Biochemist: The target is a DUF177 domain-containing protein from a Chlamydiia bacterium, possibly just one domain of it: MLDIIYTDRLKSGKTQEIDQELPPSFMEVEEAELKFESPIAVKGRAYLSGDHLVVDLEVHTKVKIPCAICNKMTAVPISSGKTTYTVPPEEIKSAAYKPDSLVREALLLEVPMLAECQGKCPEREILKPLLEKEEHDTCFPFSELKLEEES

The starting design is a 69-residue minibinder: SLEREIRRKVEEKLEEYGFKNADEVLRNINEFARDVARELGFSPEVASILSPRFKREIRQEAIRILRSQ

A model of the two together, with the target as the first chain:
């Protein structure tokens, strides 16, 4: 869990530094096709701007998703870059803010839609003729199906 | 476009479910994505076996909408 940000301690221009390494279980993901198995590095700072809490975060980890070609689970490094979050006062209860959801949000947005093992899957050229053949064969049967979309 | 229709359906479902943050979407992604698929006109059979890529797309769109609010 990330340290709680106490906004009453940020008055008078003070900041709270964020520098934590979290276990992958922090993501609370239990899907076969989306896995976090690497430590999560979180760096940033929190401060006030008027009555709003500002949280600057930079987050790094690796995510595992299936290879687009061979379906083998593939580790991909992801980084949010430096991102600024503005938290309105109504989301802050008792001068305490739990930033965990911001970190999960930042990482989930960086998960790529596609990945290939080894950067370029070695099975790509082997499978290409088979994929083209199957695509041809499935076109004819597919015309008999209704896919819920009717033009 | 399909992207625009997906965004609209995701936005509607976020309001219906009352999700406020990414954590709630993450915990409910299978049911949420299945509902979005049905609203897009997928058959019940297709909606029950959604691809991992579709789920990632729905999850990320939901998060983007929540951030923009």
């Amino acid at each position: 869990m990330l340290d709680i940000i106490y906004t009453d301690r940020l008055k008078s221009g003070k900041t709270q530094e964020i520098d934590q390494e979290l276990p992958p279980s922090f993501m609370e993901v239990e899907e076969a096709e989306l896995k976090f198995e690497s430590p999560i590095a979180v760096k940033g700072r929190a401060y006030l701007s008027g009555d709003h809490l500002v949280v600057d975060l930079e987050v790094h980890t690796k995510v595992k998703i299936p290879c687009a070609i061979c379906n083998k689970m593939t580790a991909v490094p992801i980084s949010s870059g430096k991102t600024t979050y503005t938290v309105p006062p109504e989301e802050i209860k008792s001068a305490a803010y739990k930033p965990d959801s911001l970190v999960r949000e930042a990482l989930l947005l960086e998960v790529p839609m596609l990945a290939e093992c080894q950067g370029k899957c070695p099975e790509r050229e082997i499978l290409k003729p088979l994929l083209e053949k199957e695509e041809h064969d499935t076109c004819f049967p597919f015309s008999e199906l209704k896919l819920e979309e009717e033009s | 476009s399909l992207e625009r229709e997906i965004r609209r359906k995701v936005e509607e479902k976020l309001e219906e479910y009352g999700f406020k943050n990414a954590d709630e979407v993450l915990r409910n992604i299978n049911e949420f994505a299945r509902d979005v698929a049905r609203e897009l006109g997928f058959s019940p059979e297709v909606a029950s076996i959604l691809s991992p890529r579709f789920k990632r797309e729905i999850r990320q769109e939901a998060i983007r909408i929540l951030r923009s609010q």

How does it sit?

Structural biologist: Every structure and binding effect here is computed, not measured. The binder's second and fourth helices meet a target helix running through Ser101, Arg104, Glu105, Leu108 and Leu109. Binder Asp23, Arg59 and Arg67 form salt bridges with target Arg104, Glu31 and Glu105, respectively. Binder Leu26 and Ile63 pack against target Leu108, while binder Arg56 and Gln60 hydrogen-bond to the target's backbone.

Biochemist: The first candidate swaps the binder's Asp23 to Glu and Arg59 to Phe. What happens?

Structural biologist: Predicted affinity falls sharply. No reliable pose emerges, so the new contacts are unknown. Glu keeps the charge but may be too long beside target Ser101 and Arg104, while Phe cannot pair with target Glu31.

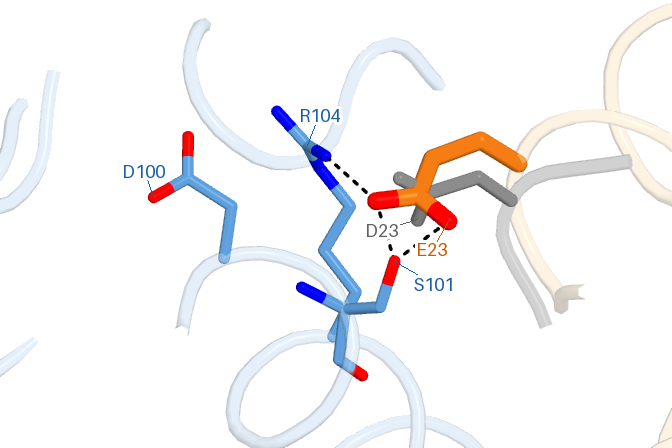
Asp23 to Glu near target Ser101 and Arg104, with the old side chain gray, the new one orange and target residues blue. Throughout, dashed lines are the polar contacts of just the one model drawn; the discussion ignores those that don't recur across predictions.

Biochemist: What about Leu26 to Met, Glu31 to Asp and Arg59 to Met?

Structural biologist: This is predicted to bind far better and becomes the best design so far. Both methionines pack on target Leu108, as their predecessors do, although the contact with target Val29 and the salt bridge to target Glu31 go. Binder Asp31 makes no lasting contact. The pose shifts, and binder Gln60 gains a hydrogen bond to target Leu109's backbone. Flexible, nonpolar side chains may suit this leucine patch, but no swap is isolated.

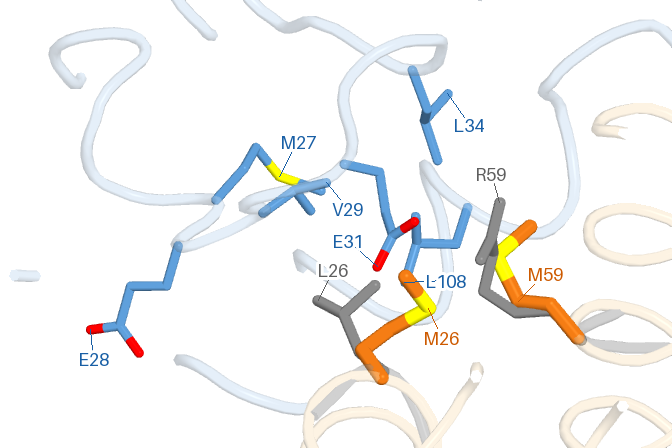
Leu26 to Met and Arg59 to Met near target Val29, Glu31 and Leu108.

Biochemist: On that design, Asp23 to Lys, Leu40 to Tyr, Phe42 to Ile and Glu57 to Phe?

Structural biologist: They are expected to hurt badly. Lys23 abandons target Ser101 and Arg104 for target Glu28, and binder Met26 loses target Leu108. Phe57 only grazes target Met113, while Tyr40 and Ile42 make no steady contact. Reversing the charge beside an arginine is a likely culprit.

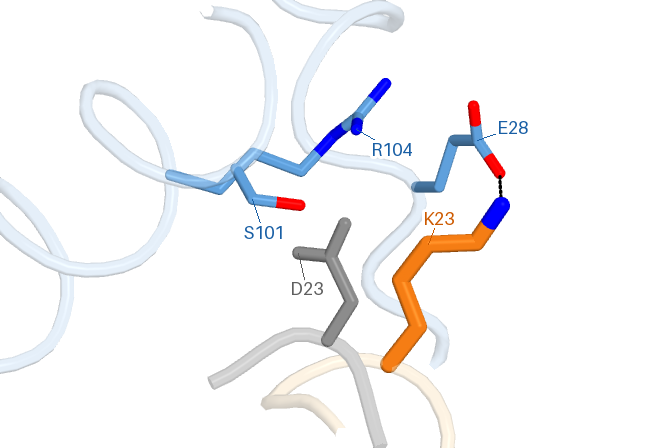
Asp23 to Lys near target Glu28, Ser101 and Arg104.

Biochemist: And Ile29 to Leu with Ile63 to Leu?

Structural biologist: Predicted affinity rises, making this the best design so far. Each leucine keeps the same partners: target Glu31 for position 29, and target Glu105, Leu108 and Leu109 for position 63. As the pose shifts, the backbone at binder Ala22 and Asp23 gains hydrogen bonds to target Ser101, though Arg56 loses some packing and Gln60 its bond to target Leu109. Different side-chain branching may seat the helices more comfortably.

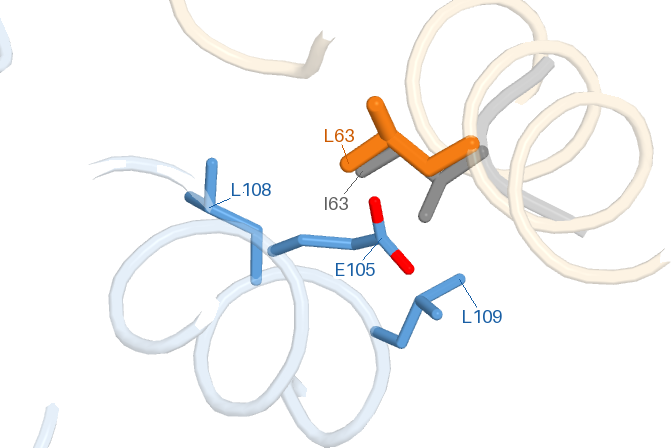
Ile63 to Leu against target Glu105, Leu108 and Leu109.

Biochemist: Next, Ala22 to Arg, Ser51 to Asn and Leu63 back to Ile.

Structural biologist: That candidate is predicted to bind much worse. Arg22 adds packing but puts positive charge beside target Arg104, and the hydrogen bonds to target Ser101 disappear. Ile63 keeps its partners, and Asn51 has none. Crowding and repulsion at position 22 are plausible causes.

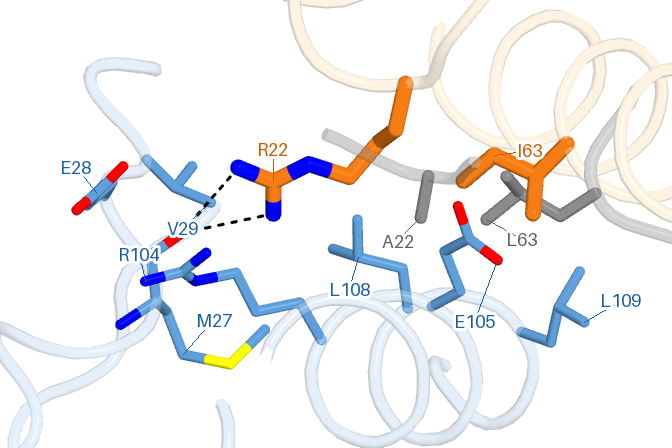
Ala22 to Arg and Leu63 to Ile near target Arg104, Glu105 and Leu108.

Biochemist: How do Leu2 to Ile, Leu29 to Ala and Val46 to Phe fare?

Structural biologist: Predicted affinity drops steeply. Ala29 no longer reaches target Glu31, and binder Met59 loses target Leu108. Phe46 merely brushes target Leu145, and Ile2 has no steady partner. Shrinking position 29 may remove support for the neighboring packing.

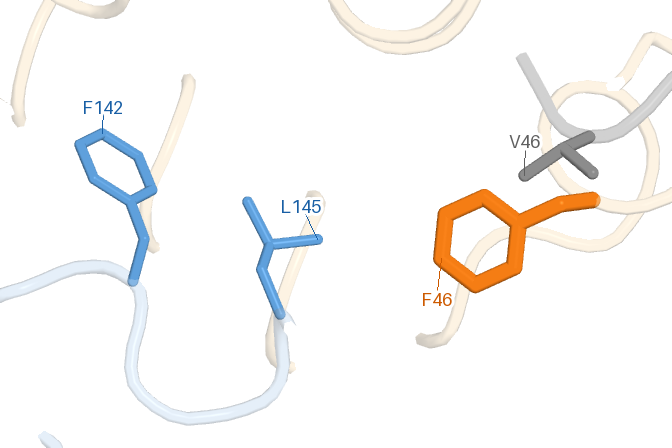
Val46 to Phe near target Phe142 and Leu145.

Biochemist: Leu50 to Tyr, Glu57 to Phe and Met59 back to Arg?

Structural biologist: The set is predicted to be very harmful, with no trustworthy pose. Beforehand, Met59 packs on target Leu108, Glu57 packs on target Met113, and Leu50 has no stable contact. Charge may be unwelcome at 59, but the starting design docks with Arg there, so the new aromatic rings could also matter.

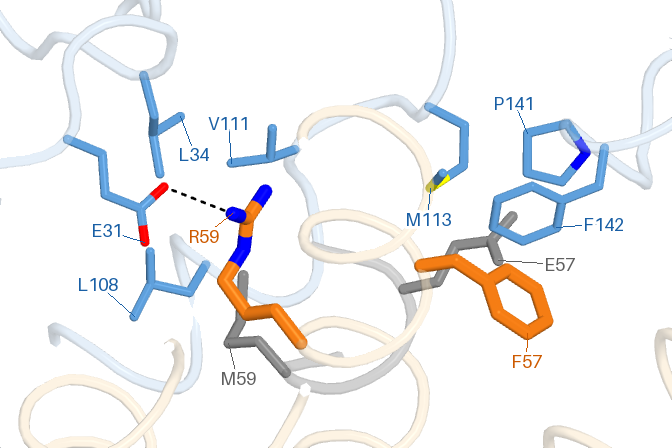
Glu57 to Phe and Met59 to Arg near target Glu31, Leu108 and Met113.

Biochemist: What of Leu2 to Tyr, Arg4 to Glu, Lys13 to Arg and Glu57 to Ala?

Structural biologist: They are predicted to be harmless but no help, so they aren't kept. Tyr2 skims target Phe142, positions 4 and 13 stay off the interface, and Ala57 lets go of target Met113. That contact seems dispensable.

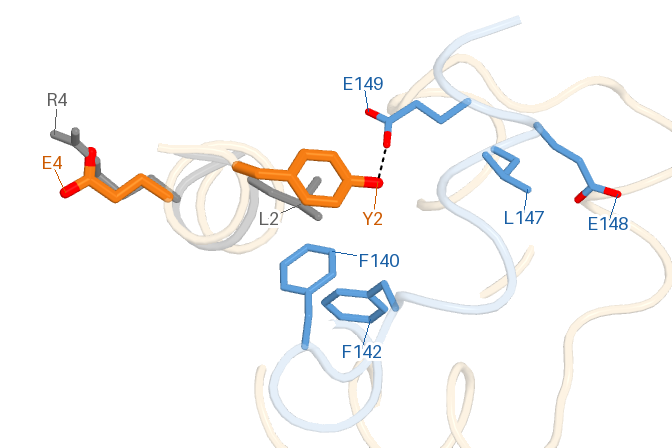
Leu2 to Tyr and Arg4 to Glu near target Phe140, Phe142 and Leu147.

Biochemist: Suppose Asp23 goes to Glu, Leu50 to Val and Leu63 to Asp.

Structural biologist: Expect a large fall in predicted affinity. The pose is too uncertain to read, but Asp63 would replace nonpolar packing on target Leu108 and Leu109 with a negative charge near target Glu105. Glu23 may also disturb the bonds to target Ser101.

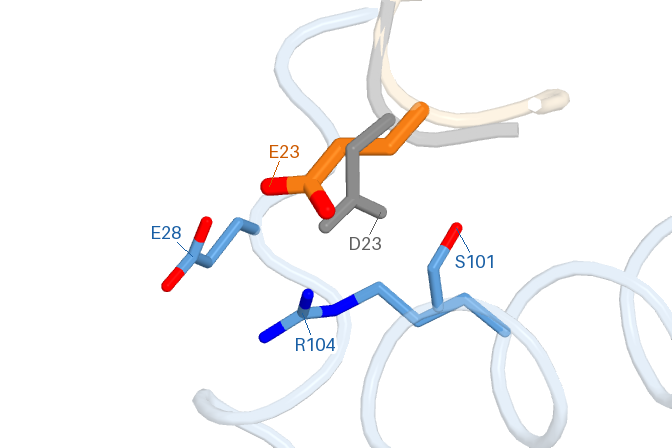
Asp23 to Glu, laid onto the earlier design's pose, near target Ser101 and Arg104.

Biochemist: Leu2 to Glu with Leu40 to Ile?

Structural biologist: Predicted affinity is essentially unchanged, and neither is kept. The pose moves, but neither position holds the target before or after, which probably explains the tolerance.

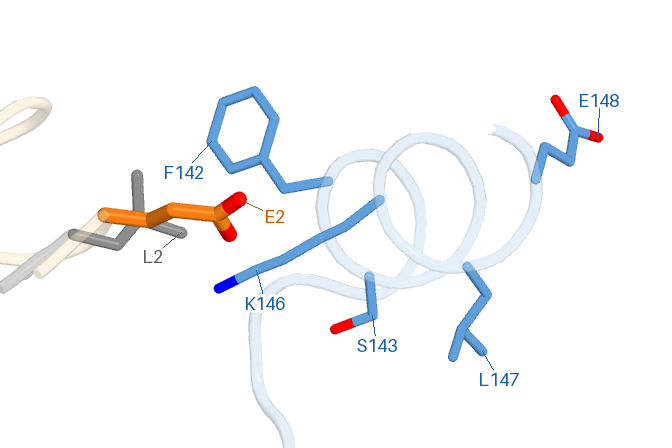
Leu2 to Glu near target Phe142, Lys146 and Leu147.

Biochemist: Now Glu3 to Trp, Lys55 to Met, Glu57 to Lys and Gln60 to Arg.

Structural biologist: These are expected to hurt greatly, and no dependable pose results. Met55 cannot keep lysine's salt bridge to target Glu31. Gln60's amide bonds to the backbone of target Leu108 and Val111, an arrangement the longer arginine may not reproduce.

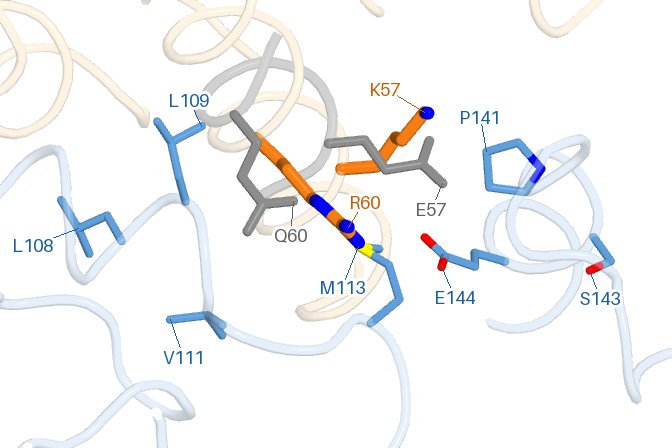
Gln60 to Arg and Glu57 to Lys near target Leu108, Val111 and Met113.

Biochemist: And Phe42 to Gly, Pro52 to Val and Arg67 to Glu?

Structural biologist: Far worse binding is predicted, again without a credible pose. Pro52 normally rests on target Glu33, and Arg67 on target Leu109. Glu67 might repel target Glu105, while adding glycine and removing proline could loosen the binder itself.

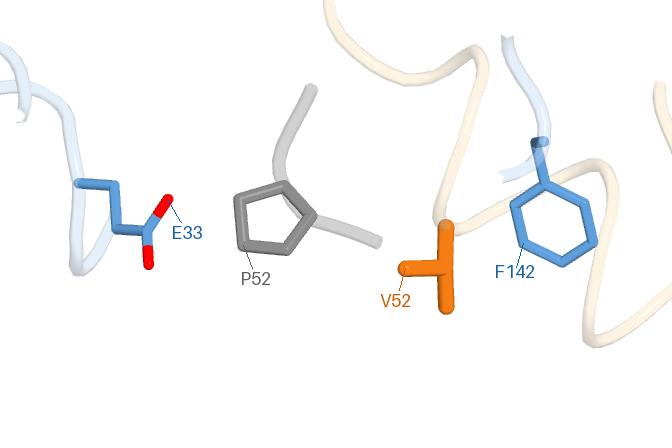
Pro52 to Val, laid onto the earlier design's pose, near target Glu33 and Phe142.

Biochemist: How about Arg56 to Ile and Arg64 to His?

Structural biologist: The pair is predicted to be harmful. Ile56 packs on target Met113 but cannot make arginine's hydrogen bond to its backbone. His64 settles on target Leu109 as binder Arg67 leaves it. The new packing apparently doesn't repay those losses.

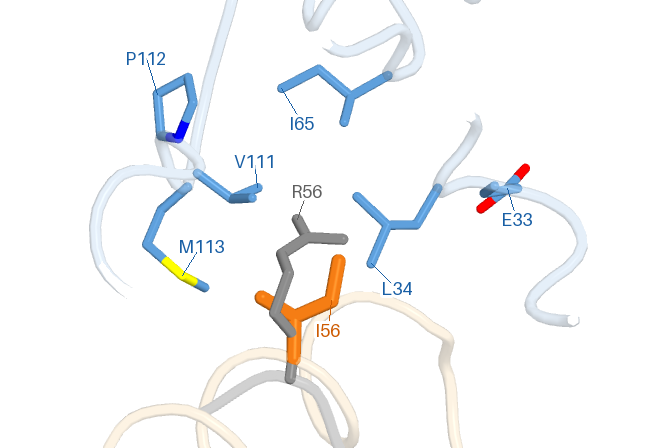
Arg56 to Ile near target Leu34, Val111 and Met113.

Biochemist: Leu2 to Asn and Phe42 to His?

Structural biologist: They are expected neither to help nor to hurt, and aren't carried forward. Both positions lack steady target contacts either way, so polar replacements seem to cost little.

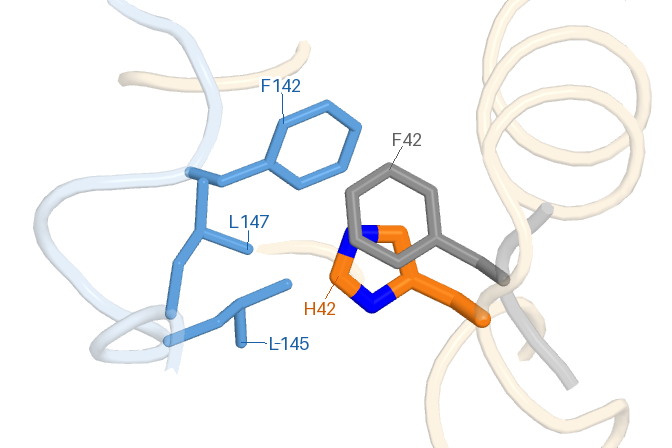
Phe42 to His near target Phe142, Leu145 and Leu147.

Biochemist: Then Ser1 to Gly, Leu2 to Lys, Asp23 to Lys and Arg67 to Lys.

Structural biologist: Predicted affinity falls. Lys23 again turns to target Glu28, giving up target Ser101 and Arg104. Lys67 moves from target Leu109 to Glu105, and positions 1 and 2 remain free. Binder Met26 and Arg56 gain packing, seemingly too little to replace the aspartate's bonds.

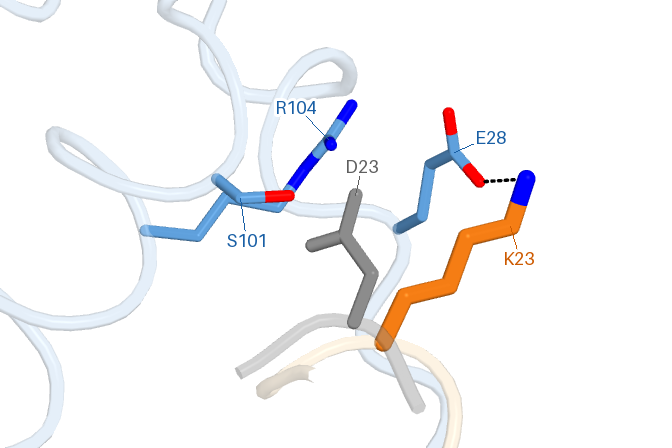
Asp23 to Lys beside target Glu28, Ser101 and Arg104.

Biochemist: What happens with Leu2 to Asp, Met26 to Phe and Phe42 to Met?

Structural biologist: This candidate is predicted to bind worse. Phe26 packs on target Val29 instead of Leu108, while Asp2 and Met42 find no steady partner. Binder Arg56 loses its bond to target Met113's backbone, though Arg67 gains bonds to target Tyr85 and Glu105. The rigid ring may push the binder out of position.

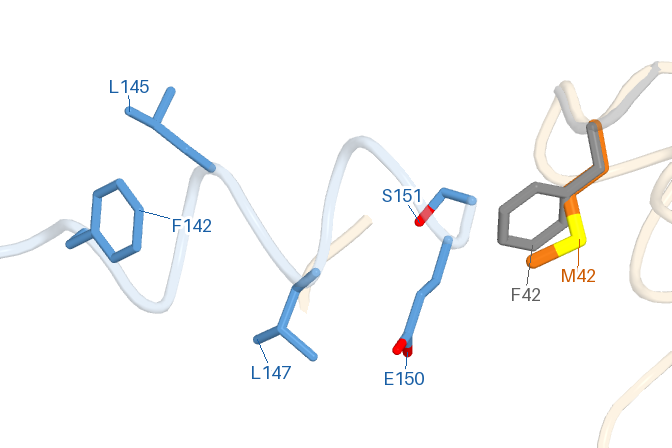
Phe42 to Met near target Phe142, Leu145 and Leu147.

Biochemist: And Leu2 to Tyr, Ile49 to Asn, Phe54 to Gln and Glu57 to Ala?

Structural biologist: These are expected to help, and are kept. With the pose shifted, Gln54 packs on target Leu145, where phenylalanine has no steady contact. Tyr2 grazes target Leu145 and Lys146, Ala57 eases off target Met113, and Asn49 has no partner. Tyr2 and Ala57 also appear in a neutral candidate, which hints at Gln54 or Asn49 without isolating either.

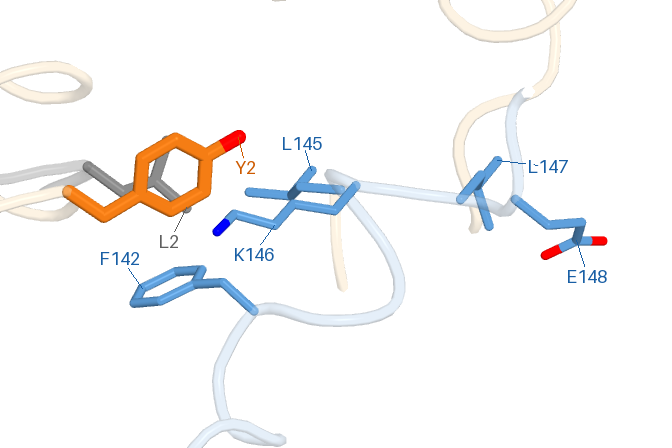
Leu2 to Tyr near target Phe142, Leu145 and Lys146.

Biochemist: Which design is best overall?

Structural biologist: That last one, which has a confidently modelled interface and is predicted to bind far better than the start. It carries Tyr2, Met26, Leu29, Asp31, Asn49, Gln54, Ala57, Met59 and Leu63: SYEREIRRKVEEKLEEYGFKNADEVMRNLNDFARDVARELGFSPEVASNLSPRQKRAIMQEALRILRSQ

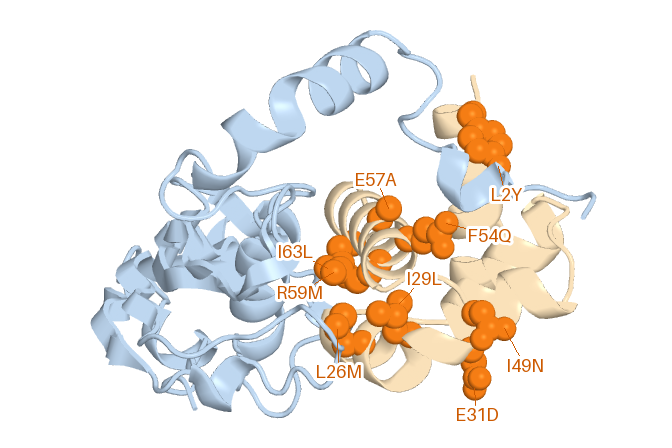
The final complex, with the target pale blue, the binder pale orange and side chains that differ from the start as orange spheres.

Biochemist: So what does this target want from a binder?

Structural biologist: The swaps come in groups, so each preference is an inference. The predictions favor nonpolar, non-aromatic side chains around target Leu108, namely binder Met26, Met59 and Leu63, with Leu29 alongside. Near target Ser101 and Arg104, they favor a small residue at binder position 22 and aspartate at 23. They also favor keeping binder Arg56 and Gln60 for hydrogen bonds to the target's backbone, and Lys55 for target Glu31. Binder position 2 accepts varied chemistry.

They disfavor positive charge at binder positions 22 and 23, a longer acid at 23, negative charge at 63 or 67, aromatic rings at 26, 57 or 59, and shrinking position 29.